# Editing a minibinder against a bacterial DUF4911 protein

A helix-borne phenylalanine is the landmark of the site considered here on a bacterial DUF4911 domain-containing protein. Around its aromatic ring, the target offers a mix of hydrophobic, polar and charged side chains. The binder is a 94-residue minibinder. All structures here are computed, and every verdict on binding is a prediction from the modeled interface rather than a measurement.

Target sequence: MNPPTEIVLRTFKIEPKEIVFIKAILESYEGMVVMRTLEVGQPIIELLIAHDFSETIARVLEDLKKQVVLEEVPRPENAPSWP

Starting binder sequence: SSLSDEDERRVRRRLERLAAAPGGKWRVIRAVVAALTSASSKRRPRRFRRNLPGVVLGEKPAIEVVEDMLSEMDPEERKELLAQLEKAIEELEQ

In silico complex, binder last:
């Protein structure tokens, strides 16, 4: 039996015009990453990444950085907990 | 209809040209996302979600996501998607 799944949290500031595109890409990786928006006006997004897929998602994010602005930022202290 | 067939051939030819240029994979993906966002249903098809990871990872050609989506659509949905794809391609080519 595998150990309990560990998660990695990564937080990014993005351009508002790219949120639909970024969401479409990340939603195709169901089971590896979940995305939520923390601040609409910035916007700031947070990714919950299953540890076992962290390298795969990191490669996707590195390719995506060539297409959009993805600025990694510290997690806001008031960010809601994940369910 | 025969008009839908002509539209599909025209859009396919434009997508192939777009895909062949440098960075074409991502330009095709952007065109598809834009077209799906503008379509009246606004729902992302299951086949789009299924094919996209392989395209992003370079395991399959980007145009395959379009061909697979069109194959399951009724004529009205297909006509609308083709019109939105052509509009999105035009904006990218500017």
């Amino acid at each position: 039996m595998n150990p309990p799944t560990e998660i990695v949290l990564r937080t990014f500031k993005i351009e508002p015009k790219e949120i639909v595109f970024i969401k479409a890409i990340l939603e195709s990786y169901e089971g590896m990453v979940v995305m939520r928006t923390l601040e609409v006006g910035q916007p700031i997004i947070e990714l919950l990444i299953a540890h076992d897929f962290s390298e795969t998602i990191a490669r996707v994010l590195e390719d995506l950085k060539k297409q959009v602005v993805l600025e990694e930022v510290p997690r806001p202290e008031n960010a809601p907990s994940w369910p | 209809s025969s008009l839908s067939d002509e539209d599909e051939r025209r859009v396919r030819r434009r997508l192939e040209r777009l895909a062949a240029a440098p960075g074409g994979k991502w330009r095709v993906i952007r065109a598809v996302v834009a077209a799906l966002t503008s379509a009246s249903s606004k729902r992302r098809p299951r086949r789009f979600r299924r094919n996209l990871p392989g395209v992003v990872l370079g395991e399959k050609p980007a145009i395959e996501v379009v061909e697979d989506m069109l194959s399951e659509m009724d004529p009205e949905e297909r006509k609308e998607l083709l019109a939105q794809l052509e509009k999105a391609i035009e904006e990218l080519e500017q």

Each design makes one edit to the parent, meaning the best binder so far, and is compared with it. Target residues are always identified as such; all others belong to the binder.

## Arg44Lys

Arg44, in a binder loop, rests against target Ala24 and forms a salt bridge with target Glu27. The calculation is indifferent to replacing it with lysine. Lys44 keeps the salt bridge but gives up the packing, which suggests that this contact with the alanine matters little. The parent stays.

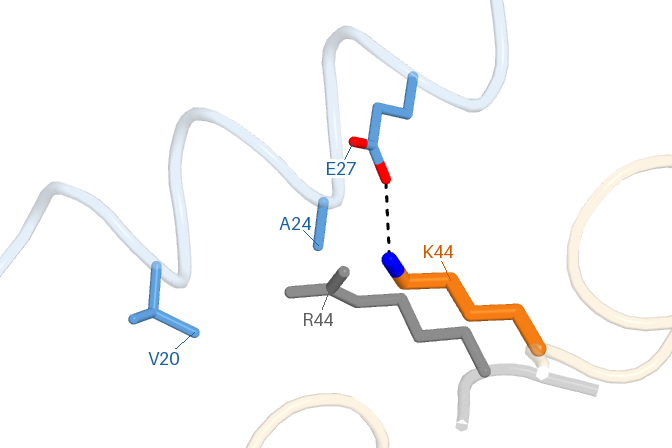
Arg44Lys beside target Val20, Ala24 and Glu27, with the old side chain in gray, the new one in orange and target residues in blue. Here and below, any dashes link polar atoms that lie close in one sampled model; the text counts only contacts that most of the models share.

## Pro53Tyr

Tyrosine replaces Pro53, which lies in helix 3 against target Ser28 and Tyr29. This design is strongly disfavored by the calculation and is dropped. Tyr53 contacts target Tyr29 and Met32, with a backbone hydrogen bond to the former. Arg49 gains target Ser28, while Arg44 leaves target Ala24. The added contacts do not explain the result, but proline's compact, rigid ring may suit this spot.

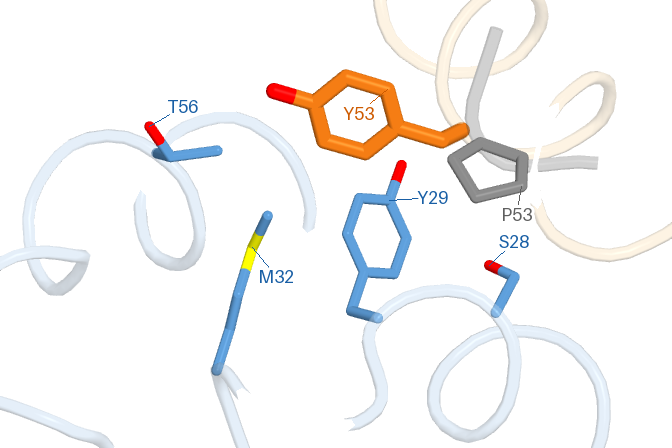
Pro53Tyr with target Ser28, Tyr29, Met32 and Thr56.

## Arg44Val

Valine removes the charge and reach that bring Arg44 to target Glu27 and Ala24. The design comes out about level with the parent, which is retained. Val44 only grazes the alanine. Thr37 picks up target Val20 and Arg49 target Glu27, while Trp26 loses target Leu64 and Val56 loses target Val60. The salt bridge seems dispensable, or is offset by these shifts.

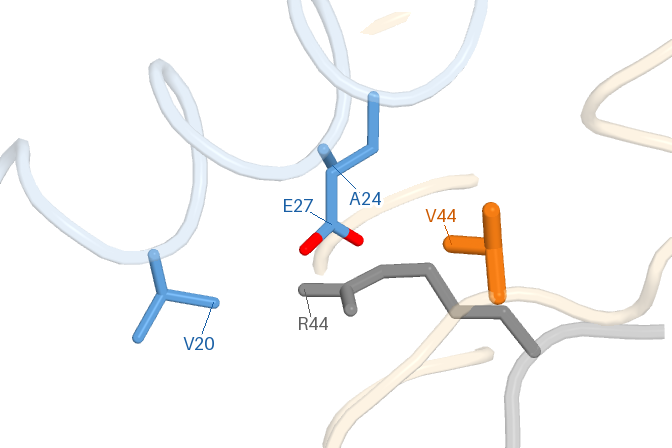
Arg44Val near target Val20, Ala24 and Glu27.

## Trp26Gly

Trp26, in helix 2, spreads across target Phe21, Ile25, Asp63, Leu64 and Gln67. Cutting it back to glycine is heavily disfavored, and the binder can no longer be placed reliably on the target. Loss of the broad indole surface is the likely cause, and glycine may also loosen the helix.

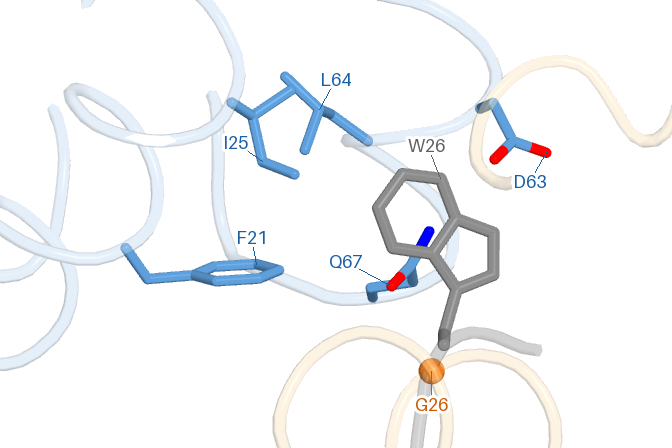
Trp26Gly among target Phe21, Ile25, Asp63, Leu64 and Gln67.

## Arg49Asn

Asparagine replaces Arg49, a helix 3 residue that only brushes target Glu27, Ser28 and Glu30. The calculation has no real preference, so arginine stays. Asn49 makes faint contact with target Ser28, and in this parent there is apparently little to lose by using a shorter polar group.

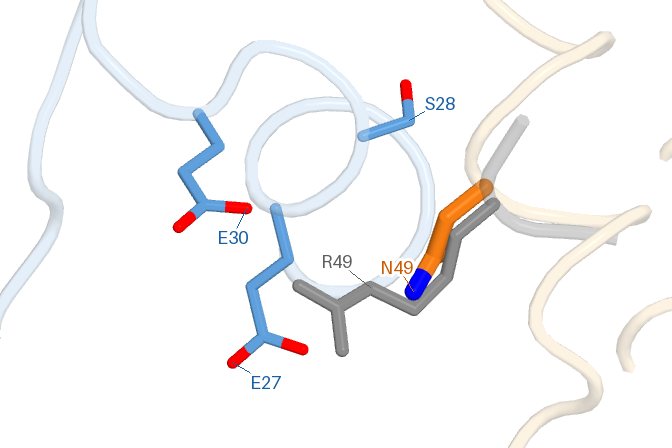
Arg49Asn alongside target Glu27, Ser28 and Glu30.

## Trp26Ser

This design puts a small, polar serine where Trp26 covers the target patch around Phe21, Ile25 and Leu64. The calculation strongly disfavors it and finds no dependable bound arrangement. Since serine fares like glycine, the missing ring is a likelier explanation than glycine's flexibility alone.

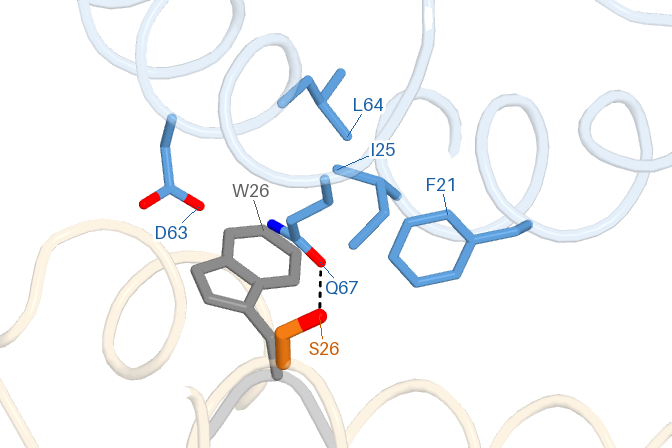
Trp26Ser with target Phe21, Ile25, Asp63, Leu64 and Gln67.

## Val56Trp

Val56, in helix 3, touches target Val60. Enlarging it to tryptophan is disfavored, and the edit is not kept. Trp56 reaches target Phe21, Ile25, Asp63 and Leu64, while Trp26 loses target Ile25. The new ring probably competes for a surface that Trp26 already occupies.

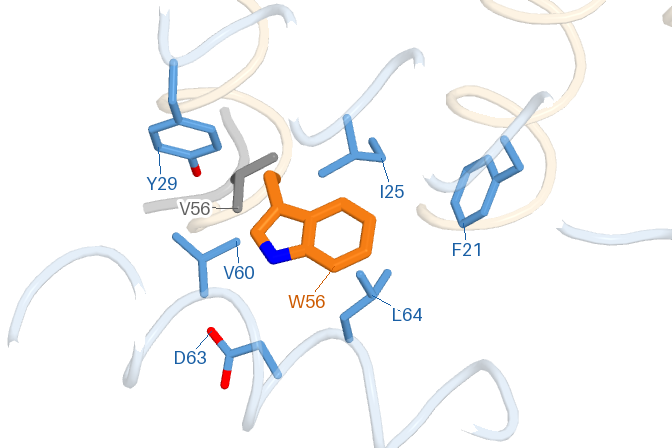
Val56Trp amid target Phe21, Ile25, Tyr29, Val60, Asp63 and Leu64.

## Arg30Phe

Arg30, in helix 2, forms a salt bridge with target Glu18, lies against target Phe21 and hydrogen-bonds to the backbone of target Gln67. Phenylalanine in its place is strongly disfavored, leaving the binder's position uncertain. A plain aromatic ring can supply neither polar interaction, which may account for the drop.

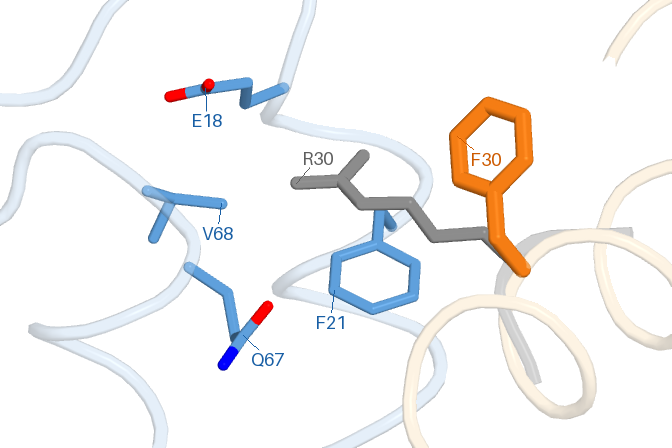
Arg30Phe facing target Glu18, Phe21, Gln67 and Val68.

## Arg30Leu

Leucine, aliphatic and well suited to helices, replaces the arginine that links target Glu18, Phe21 and Gln67. The calculation disfavors this design by a wide margin. No trustworthy complex emerges, suggesting that hydrophobic packing cannot stand in for arginine's charge and hydrogen bonds.

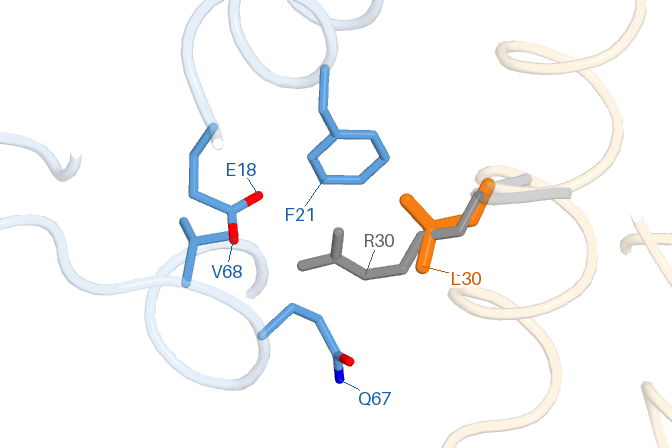
Arg30Leu with target Glu18, Phe21, Gln67 and Val68.

## Trp26Lys

Trp26 contacts the target's acidic Asp63 as well as its hydrophobic Phe21, Ile25 and Leu64, and lysine brings a long, positive side chain to that position. The edit is heavily disfavored. The model cannot settle on a placement, so any attraction to the aspartate seems a poor exchange for the flat ring.

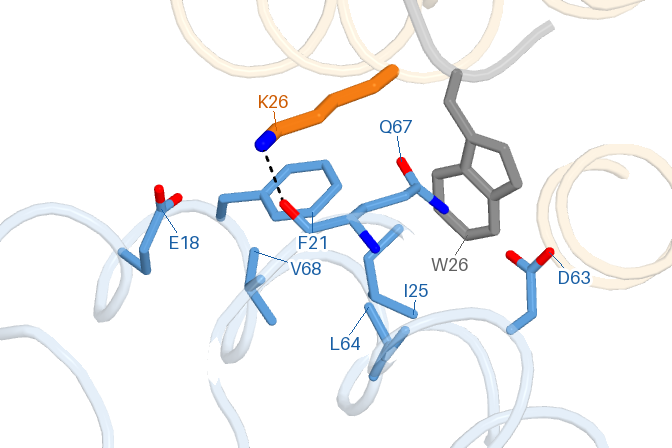
Trp26Lys among target residues including Phe21, Ile25, Asp63, Leu64 and Gln67.

## Arg30Tyr

Tyrosine offers a ring and a hydroxyl where Arg30 meets target Glu18, Phe21 and Gln67. It is disfavored, though less severely than phenylalanine or leucine. Tyr30 hydrogen-bonds to target Glu18 and sits against both that residue and target Phe21. The hydroxyl plausibly recovers part of arginine's role, but the salt bridge and backbone bond are gone.

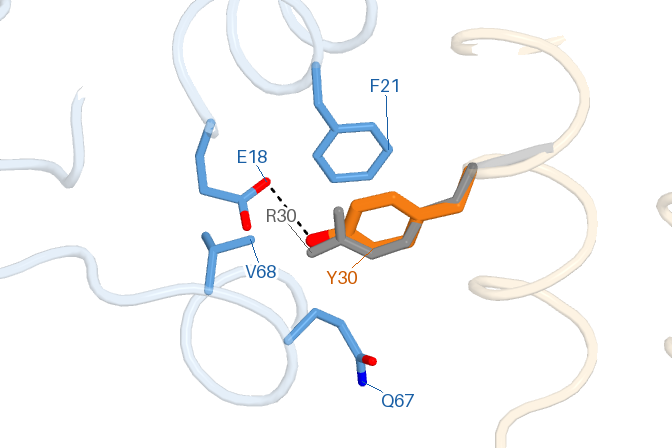
Arg30Tyr beside target Glu18, Phe21, Gln67 and Val68.

## Pro53Glu

Pro53, nestled against target Ser28 and Tyr29, becomes a flexible, acidic glutamate. The calculation strongly disfavors the change. Glu53 retains only the tyrosine contact, and Arg44 loses target Ala24 and Glu27. Repulsion from this acidic stretch may contribute, although the similar outcome for Pro53Tyr points to the loss of proline itself.

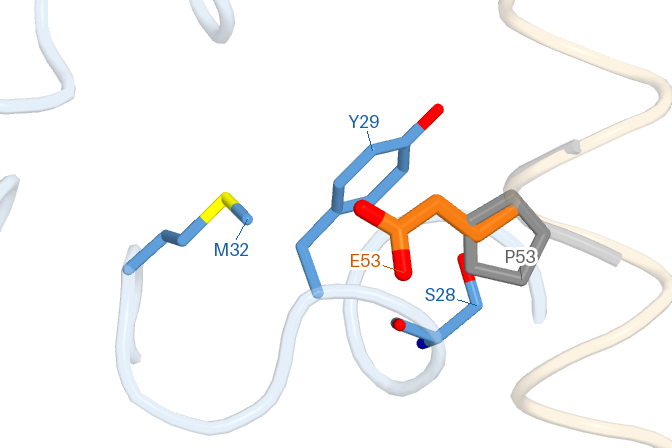
Pro53Glu next to target Ser28, Tyr29 and Met32.

## Arg44Ile

Isoleucine puts a branched hydrophobic group where Arg44 meets target Ala24 and Glu27. The design is neither favored nor disfavored, and the parent is unchanged. Ile44 just skims the alanine, Thr37 gains target Val20, and Val56 loses target Val60. With lysine and valine also tolerated, this loop position looks permissive.

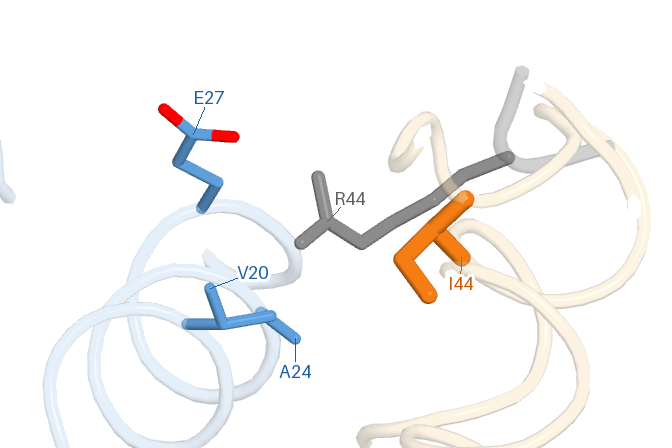
Arg44Ile with target Val20, Ala24 and Glu27.

## Val33Ile

Val33 sits in helix 2 against target Phe21 and Ala24, and isoleucine extends it by one carbon. The calculation rates the two about equally, so valine remains. Ile33 touches the same residues while Arg44 slips off target Ala24; the extra bulk appears to fit without adding much.

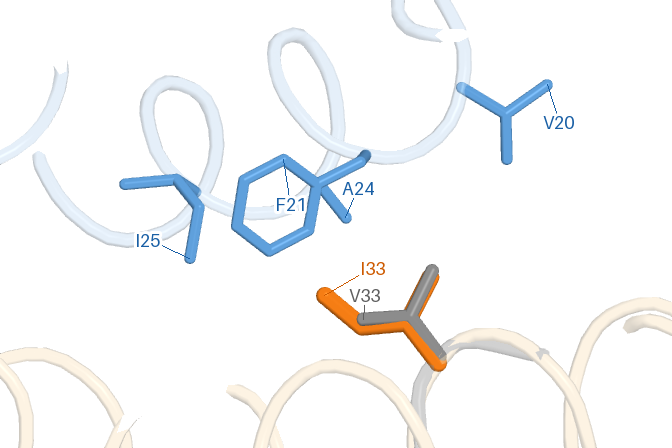
Val33Ile against target Val20, Phe21, Ala24 and Ile25.

## Leu52Val

Leu52, in helix 3, contacts target Ile25 and Ser28. Shortening it to valine is favored by the calculation, and this design becomes the parent. Val52 keeps only the serine contact and Val56 eases off target Val60, but Arg49 now lies against target Glu27 and Ser28. The smaller side chain may let this part of the helix settle more comfortably.

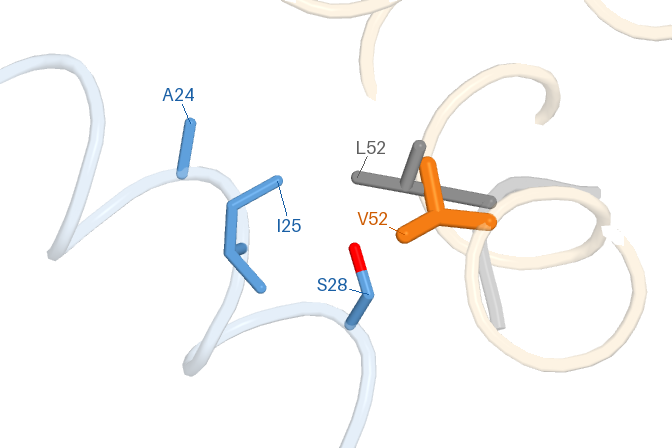
Leu52Val near target Ala24, Ile25 and Ser28.

## Lys25Ile

Lys25, in the binder's helix 2, has no lasting contact with the target. Changing it to isoleucine makes essentially no difference to the calculation, and the edit is not carried forward. The new side chain also stays out of the interface, which probably explains the tie. Elsewhere, Arg49 gains a salt bridge to target Glu30 and Trp26 loses target Asp63.

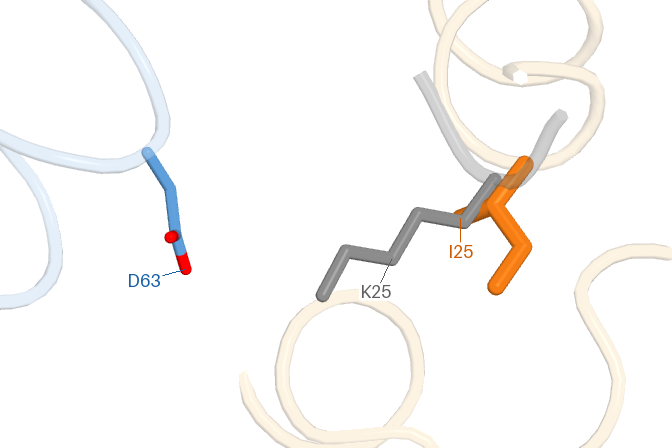
Lys25Ile on the binder, with target Asp63.

## Arg49Leu

In the Val52 parent, Arg49 rests on target Glu27 and Ser28. Leucine here is strongly disfavored. Leu49 contacts target Ala24 instead, and Phe48 loses its own contact with that alanine. A hydrophobic group may be drawn away from the polar patch and displace its neighbor. Asparagine is tolerated in the earlier parent, so the result does not prove that charge is required.

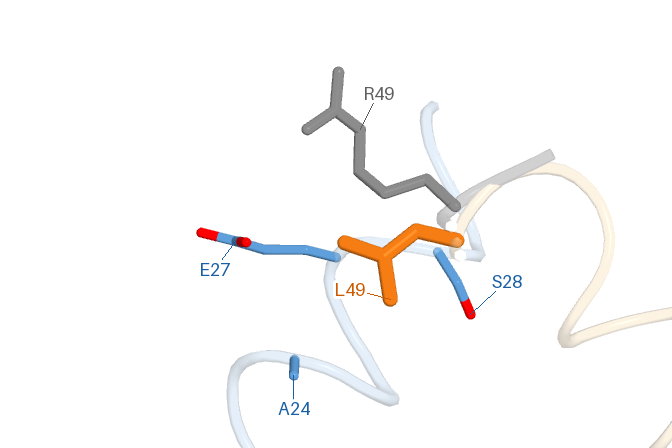
Arg49Leu with target Ala24, Glu27 and Ser28.

## Val56Leu

Leucine lengthens Val56, which in this parent makes only glancing contact with target Tyr29, Val60 and Asp63. The calculation favors the edit, and it joins Leu52Val in the parent. Leu56 lightly touches target Ile25 and Tyr29, and Arg49 gains a salt bridge with target Glu30. That bridge also appears with Lys25Ile without benefit, so the contacts do not fully explain the gain.

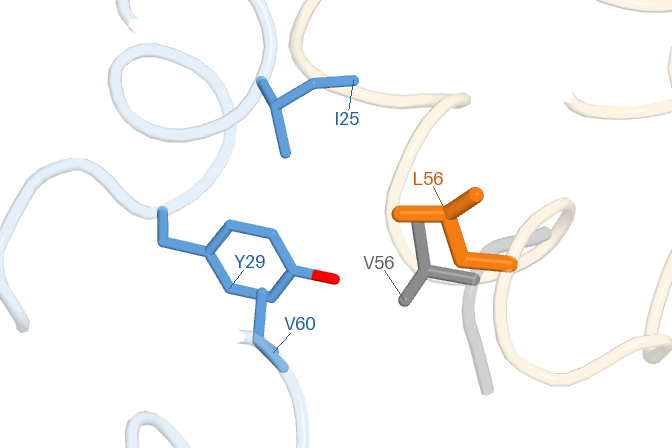
Val56Leu beside target Ile25, Tyr29 and Val60.

## Trp26Lys

Lysine is now tried in the parent carrying Val52 and Leu56, where Trp26 still spans target Phe21, Ile25, Asp63, Leu64 and Gln67. Once again it is strongly disfavored, with no reliable bound structure. The helix 3 edits apparently cannot compensate for losing the indole.

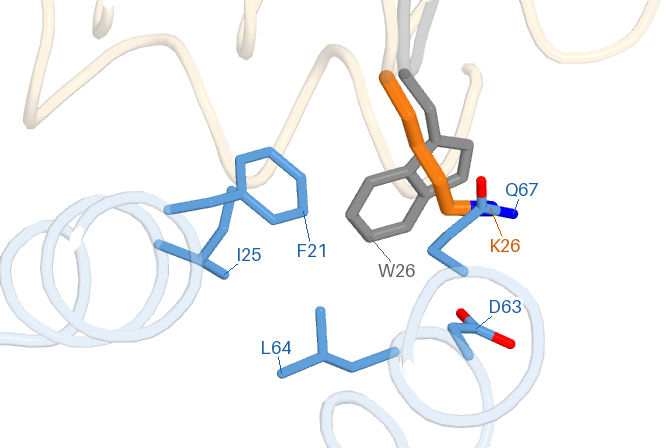
Trp26Lys laid onto the earlier design's pose, with target Phe21, Ile25, Asp63, Leu64 and Gln67.

## The resulting binder

The best design carries Leu52Val and Val56Leu. The calculation strongly favors it over the starting binder, and its interface is predicted with confidence.

Final binder sequence: SSLSDEDERRVRRRLERLAAAPGGKWRVIRAVVAALTSASSKRRPRRFRRNVPGVLLGEKPAIEVVEDMLSEMDPEERKELLAQLEKAIEELEQ

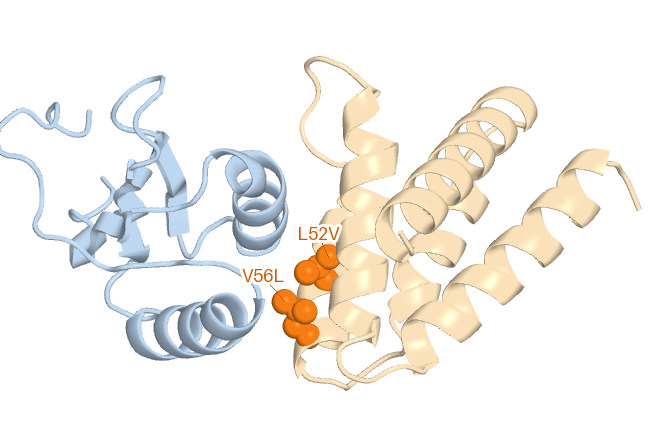
The whole final complex, with the target in pale blue, the binder in pale orange and the side chains changed by Leu52Val and Val56Leu as orange spheres.

## What this target wants from a binder

The predictions favor an interface anchored by helix 2. Trp26 supplies a broad ring for the target patch around Phe21, Ile25 and Leu64, and glycine, serine and lysine are all poor substitutes. Arg30 pairs with target Glu18 and bonds to the backbone of target Gln67. Nonpolar replacements there fare worst, and tyrosine only limits the loss.

Along helix 3, the predictions favor fit over bulk: valine at 52, proline at 53 against target Ser28 and Tyr29, and a medium-sized leucine at 56. Position 49 is best kept polar, with arginine able to reach target Glu30. The choices to avoid are leucine at 49, tyrosine or glutamate at 53, and a tryptophan at 56 that intrudes on Trp26's patch. Binder positions 25 and 44 tolerate the edits tried, and position 33 accepts either valine or isoleucine.